The target is a DUF1918 domain-containing protein from Micrococcaceae, and the sequence used here may be just one domain of it. The site in question consists mostly of strands, with adjoining loops and a little helix.

Target sequence: MNTTELPPATRKGSAVRSTADLSCGDHIEAVYGGAVAHRGQVIRIAPGRELFWITDCPGGTRRLLDLTEFDITHL

Starting antibody Fv: VH: EVKLVESGGGLVQPGGSLRLSCATSGFTFSSYSMAWVRQPPGKALEWLAFINDEASGGTTDYSASVKGRFTISRDNSQSILYLQMNTLRAEDSATYYCARFNDELIALDYWGQGTLVTVSA VL: QVLMTQTPLSLPVSLGDQASISCRSSQSLLLGSGISYLEWYLQKPGQSPKLLIYKASNRFSGVPDRFSGSGSGTDFTLKISRVEAEDLGVYYCFQATQFPLTFGGGTKLEIK

Co-folded model of the target and the binder:
Amino acid sequence: MNTTELPPATRKGSAVRSTADLSCGDHIEAVYGGAVAHRGQVIRIAPGRELFWITDCPGGTRRLLDLTEFDITHL
Amino acid sequence: EVKLVESGGGLVQPGGSLRLSCATSGFTFSSYSMAWVRQPPGKALEWLAFINDEASGGTTDYSASVKGRFTISRDNSQSILYLQMNTLRAEDSATYYCARFNDELIALDYWGQGTLVTVSA
Amino acid sequence: QVLMTQTPLSLPVSLGDQASISCRSSQSLLLGSGISYLEWYLQKPGQSPKLLIYKASNRFSGVPDRFSGSGSGTDFTLKISRVEAEDLGVYYCFQATQFPLTFGGGTKLEIK
């Protein structure tokens, strides 16, 4: 199996389909119903649960997201 | 068996400093996020500070009541959690608990016995 | 900040009674999986808090089945079907879906 992963800068705009597509430090955009619901930096990933934490800005609110609720892309 | 044991509490004057320790065993400490929670005598629980696991970069978050005065930190090699408390005030008098955060439950699943901090002139 | 409001503040009971404790959150704790992330803790006199219920309705290891959690979104209930002496203490609801992490104000379960 070939698991070559693109560097973070070349992943801009790529879809996030599971937490395997995320690393801490990634910037993401979460879209619900065609509108941006959240943007932020991934700060923690819950293994095997499709849950992850973001912060929407430095010093901002940390929020738990369920990946299955959103269309998520790398920024 | 998961164990958490706080120490370092005591009597301190206003404006003083104190460092609390939480010795842990029975789990892979570096893989867990940790929290400090306090309880003034006869009052409700108040979350104070959170520190992520090593793989998540050990990043921290604080309640507004202690931000800028308290610092959470961890020594993953010794499996010890710390709370450095500076500029202590009378309202900081409480029992201080450390607790382990469980990612699968999204809960603080195990707590220490607590250590008492009394800030009195 | 997610405010957690518990009622009642004090709940006097006789042993063997059913008890019911309410928690309301100022924001929904329900995520897209259909799970509400609401926890209940019991703090017995002179002891540290212990986890009772996670994800609104799941009993933690070793918790007797007379404890049941229910509710979704913003309104949650903890029920004790037959109160025993070891159930006395202060019950707290809690959320960790957003920082700051927040507890309810507590409900003291005590003998009449």
């Amino acid at each position: 199996m070939n698991t070559t992963e693109l560097p973070p800068a070349t992943r801009k705009g790529s879809a996030v389909r599971s937490t395997a597509d995320l690393s801490c430090g990634d910037h993401i955009e979460a879209v619900y119903g065609g509108a941006v619901a959240h943007r932020g930096q991934v700060i923690r990933i819950a293994p095997g649960r499709e849950l992850f934490w973001i912060t929407d800005c430095p010093g901002g609110t940390r929020r738990l997201l369920d990946l299955t609720e959103f269309d998520i892309t790398h920024l | 068996e998961v164990k958490l044991v706080e120490s370092g509490g005591g009597l301190v004057q206003p404006g003083g400093s104190l460092r609390l320790s939480c010795a842990t065993s029975g789990f892979t400490f570096s893989s867990y996020s940790m929290a400090w929670v306090r309880q003034p005598p006869g009052k409700a629980l108040e979350w104070l500070a959170f520190i992520n696991d090593e793989a998540s970069g050990g990043t921290t978050d604080y309640s507004a009541s202690v931000k800028g005065r308290f610092t959470i930190s961890r020594d993953n090699s010794q499996s010890i959690l710390y709370l450095q408390m500076n500029t202590l005030r009378a309202e900081d008098s409480a029992t201080y608990y450390c607790a382990r955060f469980n990612d699968e439950l999204i809960a603080l699943d195990y707590w220490g016995q607590g250590t008492l901090v009394t800030v009195s002139a | 900040q997610v405010l957690m409001t518990q009622t009642p503040l004090s709940l006097p009971v006789s042993l063997g009674d059913q008890a019911s404790i309410s928690c309301r959150s100022s924001q929904s704790l329900l995520l897209g999986s259909g799970i509400s992330y609401l926890e209940w803790y019991l703090q017995k006199p002179g002891q540290s808090p212990k986890l009772l219920i996670y994800k609104a309705s799941n009993r933690f290891s070793g918790v007797p089945d007379r404890f049941s959690g229910s509710g979704s979104g913003t309104d949650f209930t903890l029920k004790i079907s037959r109160v025993e002496a070891e159930d006395l203490g202060v019950y707290y609801c809690f959320q960790a879906t957003q920082f700051p992490l927040t507890f309810g104000g507590g409900t003291k379960l005590e003998i009449k």

HC and LC mark the antibody's heavy and light chains, each numbered sequentially rather than by an antibody scheme. On the target, the strands supplied I43, R44, L51, W53, T61 to L64 and D66, the loops A46, P47 and E50, and the helix T68 and E69. All structures and outcomes were computed, with a model's assessment of the interface standing in for an assay. Each variant was built on the running best and compared with it, beginning from an Fv that had no reliable predicted pose.

LC A96W, in CDR-L3, underperformed the starting design in silico. It put a bulky indole in place of a methyl group, but neither version docked convincingly, so no contacts could account for the drop.

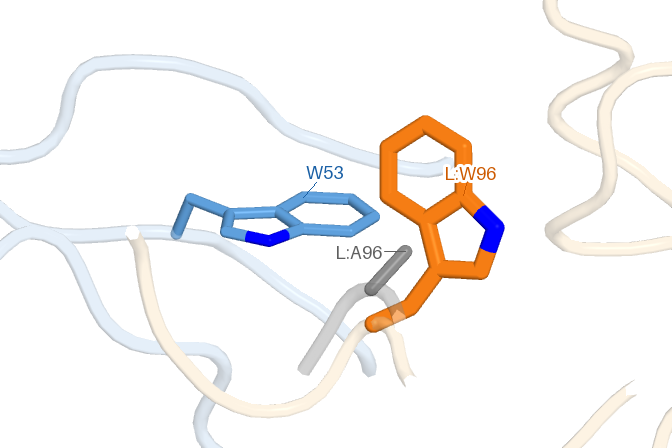
LC A96W is shown near target W53, with the old side chain gray, the new one orange and target residues blue, as in all the close-ups. Each close-up shows one of several predicted models, with close polar atoms joined by dashes; the text counts only contacts that most of the models share.

HC S33I, in CDR-H1, left the modelled chance of binding about the same. Trading a small hydroxyl for a branched hydrocarbon did not settle the pose, and the serine stayed.

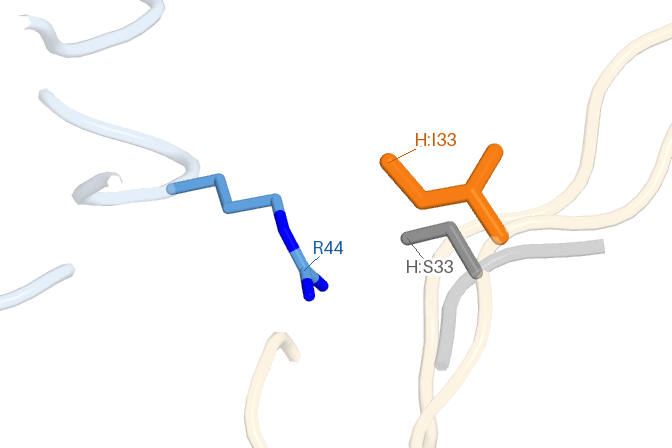
HC S33I is shown with target R44.

LC G32S, in CDR-L1, was inferior by the score. Serine restricts a backbone more than glycine does, but with the complex still undefined, the cause could not be traced.

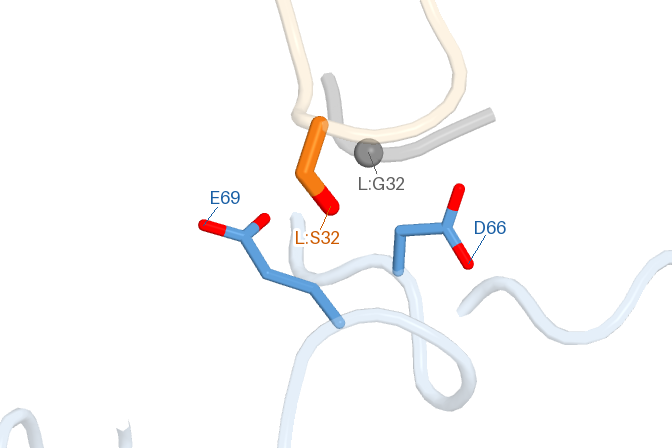
LC G32S is shown with target D66 and E69.

LC S33R, next along CDR-L1, was more likely to bind, by the model, and became the running best. With serine there had been no dependable pose. Now there was one, in which the arginine lay against target E50 and formed a salt bridge with target D66. A long, positively charged side chain suits this acidic patch, and probably gave the loop an anchor.

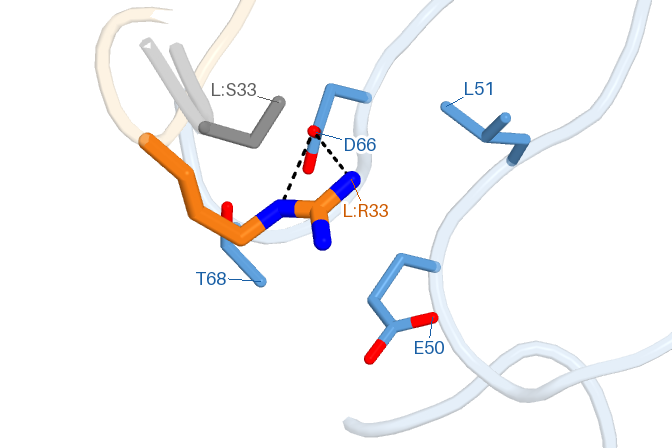
LC S33R is shown with target E50, L51, D66 and T68.

LC T97S, in CDR-L3, was expected to reduce affinity. The threonine's backbone had hydrogen-bonded to the backbone of target L64. Serine kept that bond and also packed against L64, while LC R33 added a salt bridge to target E50, so the contacts did not explain the loss. Perhaps threonine's branching helped hold the backbone in an extended shape.

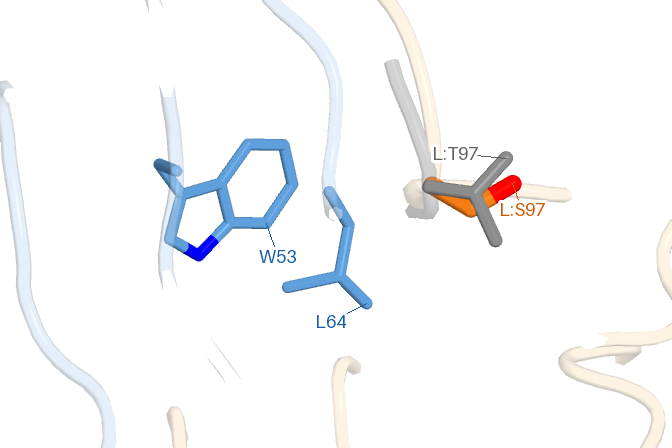
LC T97S is shown with target W53 and L64.

LC G32S, tried again with LC R33 in place, underperformed the running best in silico. The glycine's backbone hydrogen bond to target E69 gave way to a bond from serine to target D66, and HC E104 gained a salt bridge with target R49. The new polar contacts evidently did not compensate. Since serine had also fared worse in the starting design, this loop may need glycine's conformational freedom.

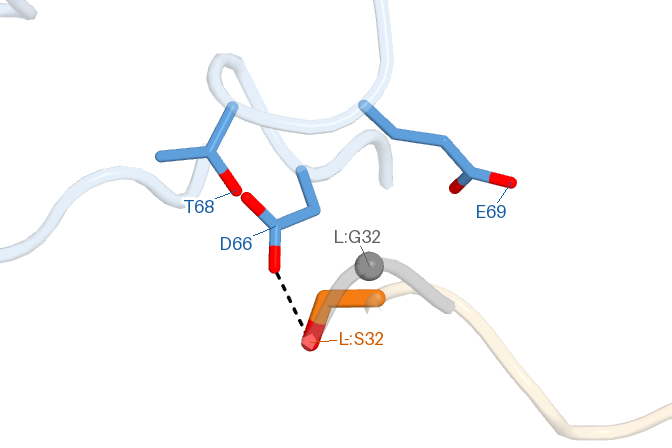
LC G32S is shown with target D66, T68 and E69.

LC R33L, in CDR-L1, was far less likely to bind, by the model. The arginine had packed against target E50 and paired with target D66; with leucine, the model could no longer place the antibody with confidence. A shorter, uncharged side chain has little to offer carboxylates, which supported the idea of an electrostatic anchor.

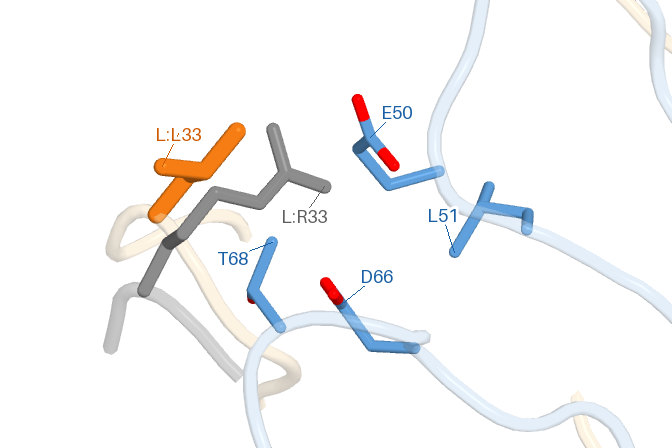
LC R33L is shown with target E50, L51, D66 and T68.

LC L31R, also in CDR-L1, was superior by the score and was carried forward alongside LC R33. The leucine had rested against target L64, whereas the arginine hydrogen-bonded to that residue's backbone. Elsewhere, LC R33 gained a salt bridge with target E50, LC Q98 hydrogen-bonded to target R63, and HC E104 packed against target P47. Reaching the strand's backbone may have seated the whole Fv better, and extra positive charge was a plausible fit beside the acidic patch.

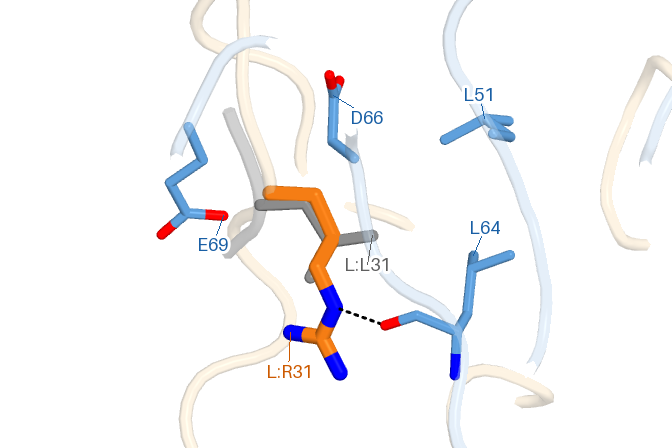
LC L31R is shown with target L51, L64, D66 and E69.

HC D103W, in CDR-H3, was expected to reduce affinity sharply. The aspartate had formed a salt bridge with target R44 and nestled against target A46 and P47. Tryptophan packed against target R44 and W53 instead, and HC I106 lost touch with target L64. Aromatic packing apparently could not replace the charge pair, and the large ring may have displaced the loop.

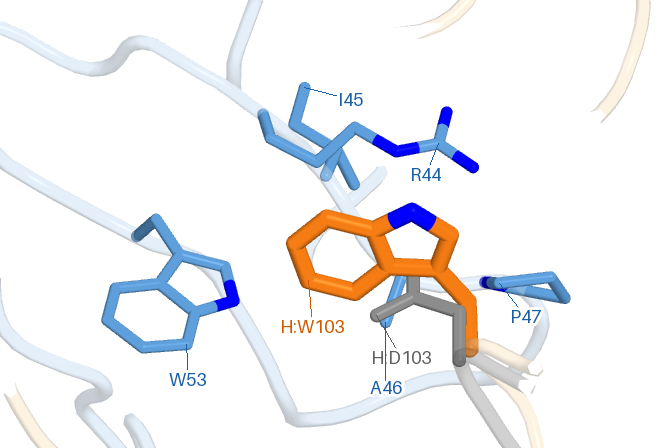
HC D103W is shown with target R44, I45, A46, P47 and W53.

LC R33Y, in CDR-L1, was inferior by the score. Tyrosine still lay against target E50 and also touched target T68, while HC F101 gained packing on target R44, but arginine's salt bridges to target E50 and D66 were gone. Together with the serine and leucine results, this suggested that size could preserve some packing here, but that positive charge suited the patch best.

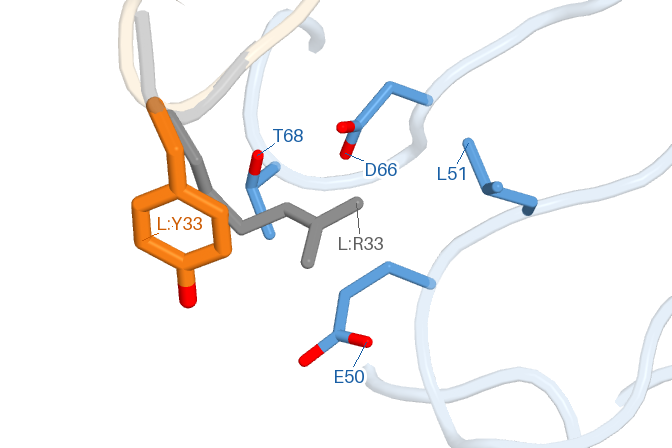
LC R33Y is shown with target E50, L51, D66 and T68.

LC T97L, in CDR-L3, underperformed badly in silico. The backbone pairing between threonine and target L64 disappeared, along with any trustworthy pose. With both the smaller serine and the larger leucine doing worse, the position seemed to need threonine's compact, branched shape, even though its contact ran through the main chain.

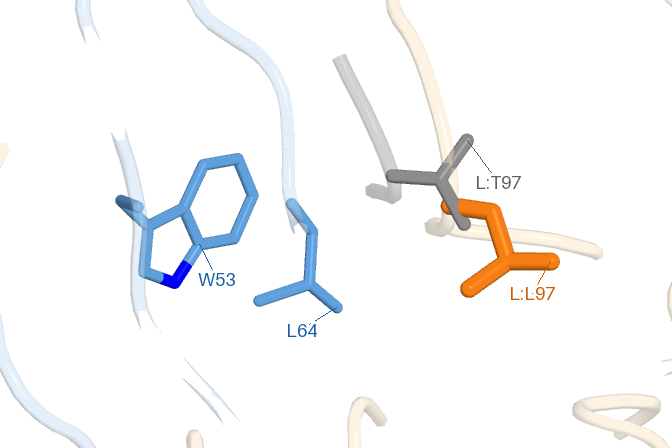
LC T97L is shown with target W53 and L64.

LC Y37F, in CDR-L1, made no clear difference to predicted affinity. Tyrosine had packed against target L51, and phenylalanine touched both L51 and L64, while LC G32 lost a backbone hydrogen bond it had been making to target D66. The ring seemed to matter more than the hydroxyl against these leucines. The running best kept its tyrosine.

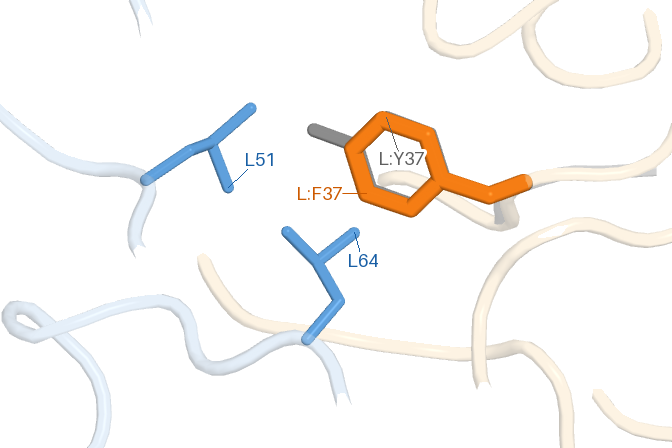
LC Y37F is shown with target L51 and L64.

HC N52W, in CDR-H2, outperformed the running best in silico and replaced it, joining the LC arginines. Asparagine had hydrogen-bonded to target R44, whereas tryptophan spread across target I43, R44 and W53. New packing also appeared between HC D53 and target R44, HC F101 and target W53, and LC Y37 and target L64. In exchange, HC D103 left target A46, and backbone hydrogen bonds were lost from HC T60 to target R62 and from LC G32 to target D66. The broad indole probably covered this largely nonpolar strand surface well enough to outweigh those losses. Unlike the tryptophan at HC 103, it removed no salt bridge.

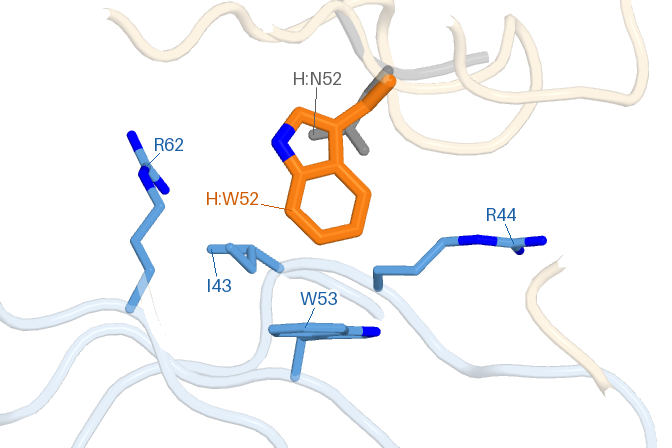
HC N52W is shown with target I43, R44, W53 and R62.

HC D53E, next along CDR-H2, was about level by the score. Both acids packed against target R44 and formed a salt bridge with it, so the flexible arginine seemed able to accommodate either length. Aspartate was retained.

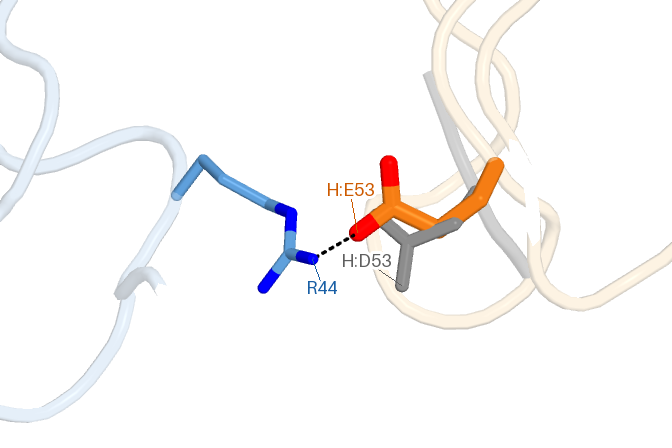
HC D53E is shown with target R44.

HC I106L, in CDR-H3, was less likely to bind, by the model. Isoleucine had touched both target L51 and L64, but leucine reached only L64. Packing was also lost between HC D53 and target R44, HC F101 and target W53, and HC D103 and target P47. New backbone hydrogen bonds, from HC D103 to target R49 and LC G32 to target D66, did not make up for it. Moving the branch point apparently loosened the fit well beyond this residue.

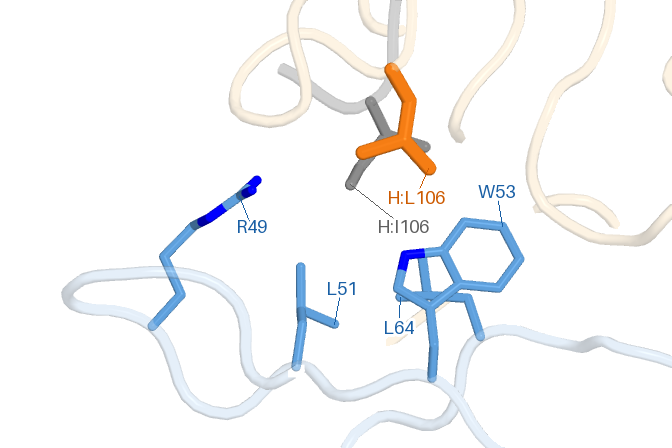
HC I106L is shown with target R49, L51, W53 and L64.

The best design overall therefore carried LC S33R, LC L31R and HC N52W. It was far superior to the start by the score, although its predicted interface was only moderately confident.

Final Fv: VH: EVKLVESGGGLVQPGGSLRLSCATSGFTFSSYSMAWVRQPPGKALEWLAFIWDEASGGTTDYSASVKGRFTISRDNSQSILYLQMNTLRAEDSATYYCARFNDELIALDYWGQGTLVTVSA VL: QVLMTQTPLSLPVSLGDQASISCRSSQSLLRGRGISYLEWYLQKPGQSPKLLIYKASNRFSGVPDRFSGSGSGTDFTLKISRVEAEDLGVYYCFQATQFPLTFGGGTKLEIK

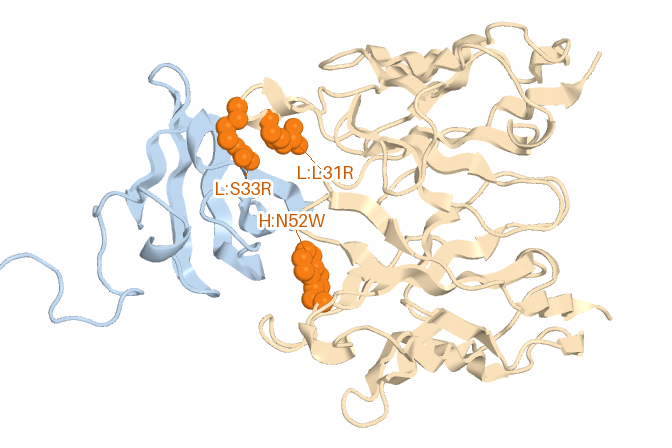
The whole final complex is shown with the target pale blue, the binder pale orange and the side chains that differ from the start as orange spheres.

For this target, the predictions favored matching charges around a well-fitted hydrophobic centre. Target E50 and D66 called for arginine at LC 33, supported by arginine at LC 31 reaching the backbone of target L64. Target R44 called for acids, with aspartate at HC 103 and either aspartate or glutamate at HC 53. HC D61 paired with target R62, though it was never varied. Between the charges, the model preferred tryptophan at HC 52 over target I43, R44 and W53, and isoleucine at HC 106 against target L51 and L64, with either tyrosine or phenylalanine at LC 37. CDR-L3 lay along the target strand, with LC T97 and LC F99 bonding backbone to backbone with target L64 and R62.

The predictions argued against trading the charges at LC 33 or HC 103 for hydrophobic bulk, and against even conservative changes to LC G32, LC T97 or HC I106. Additional contacts alone were no guarantee of a better predicted interface.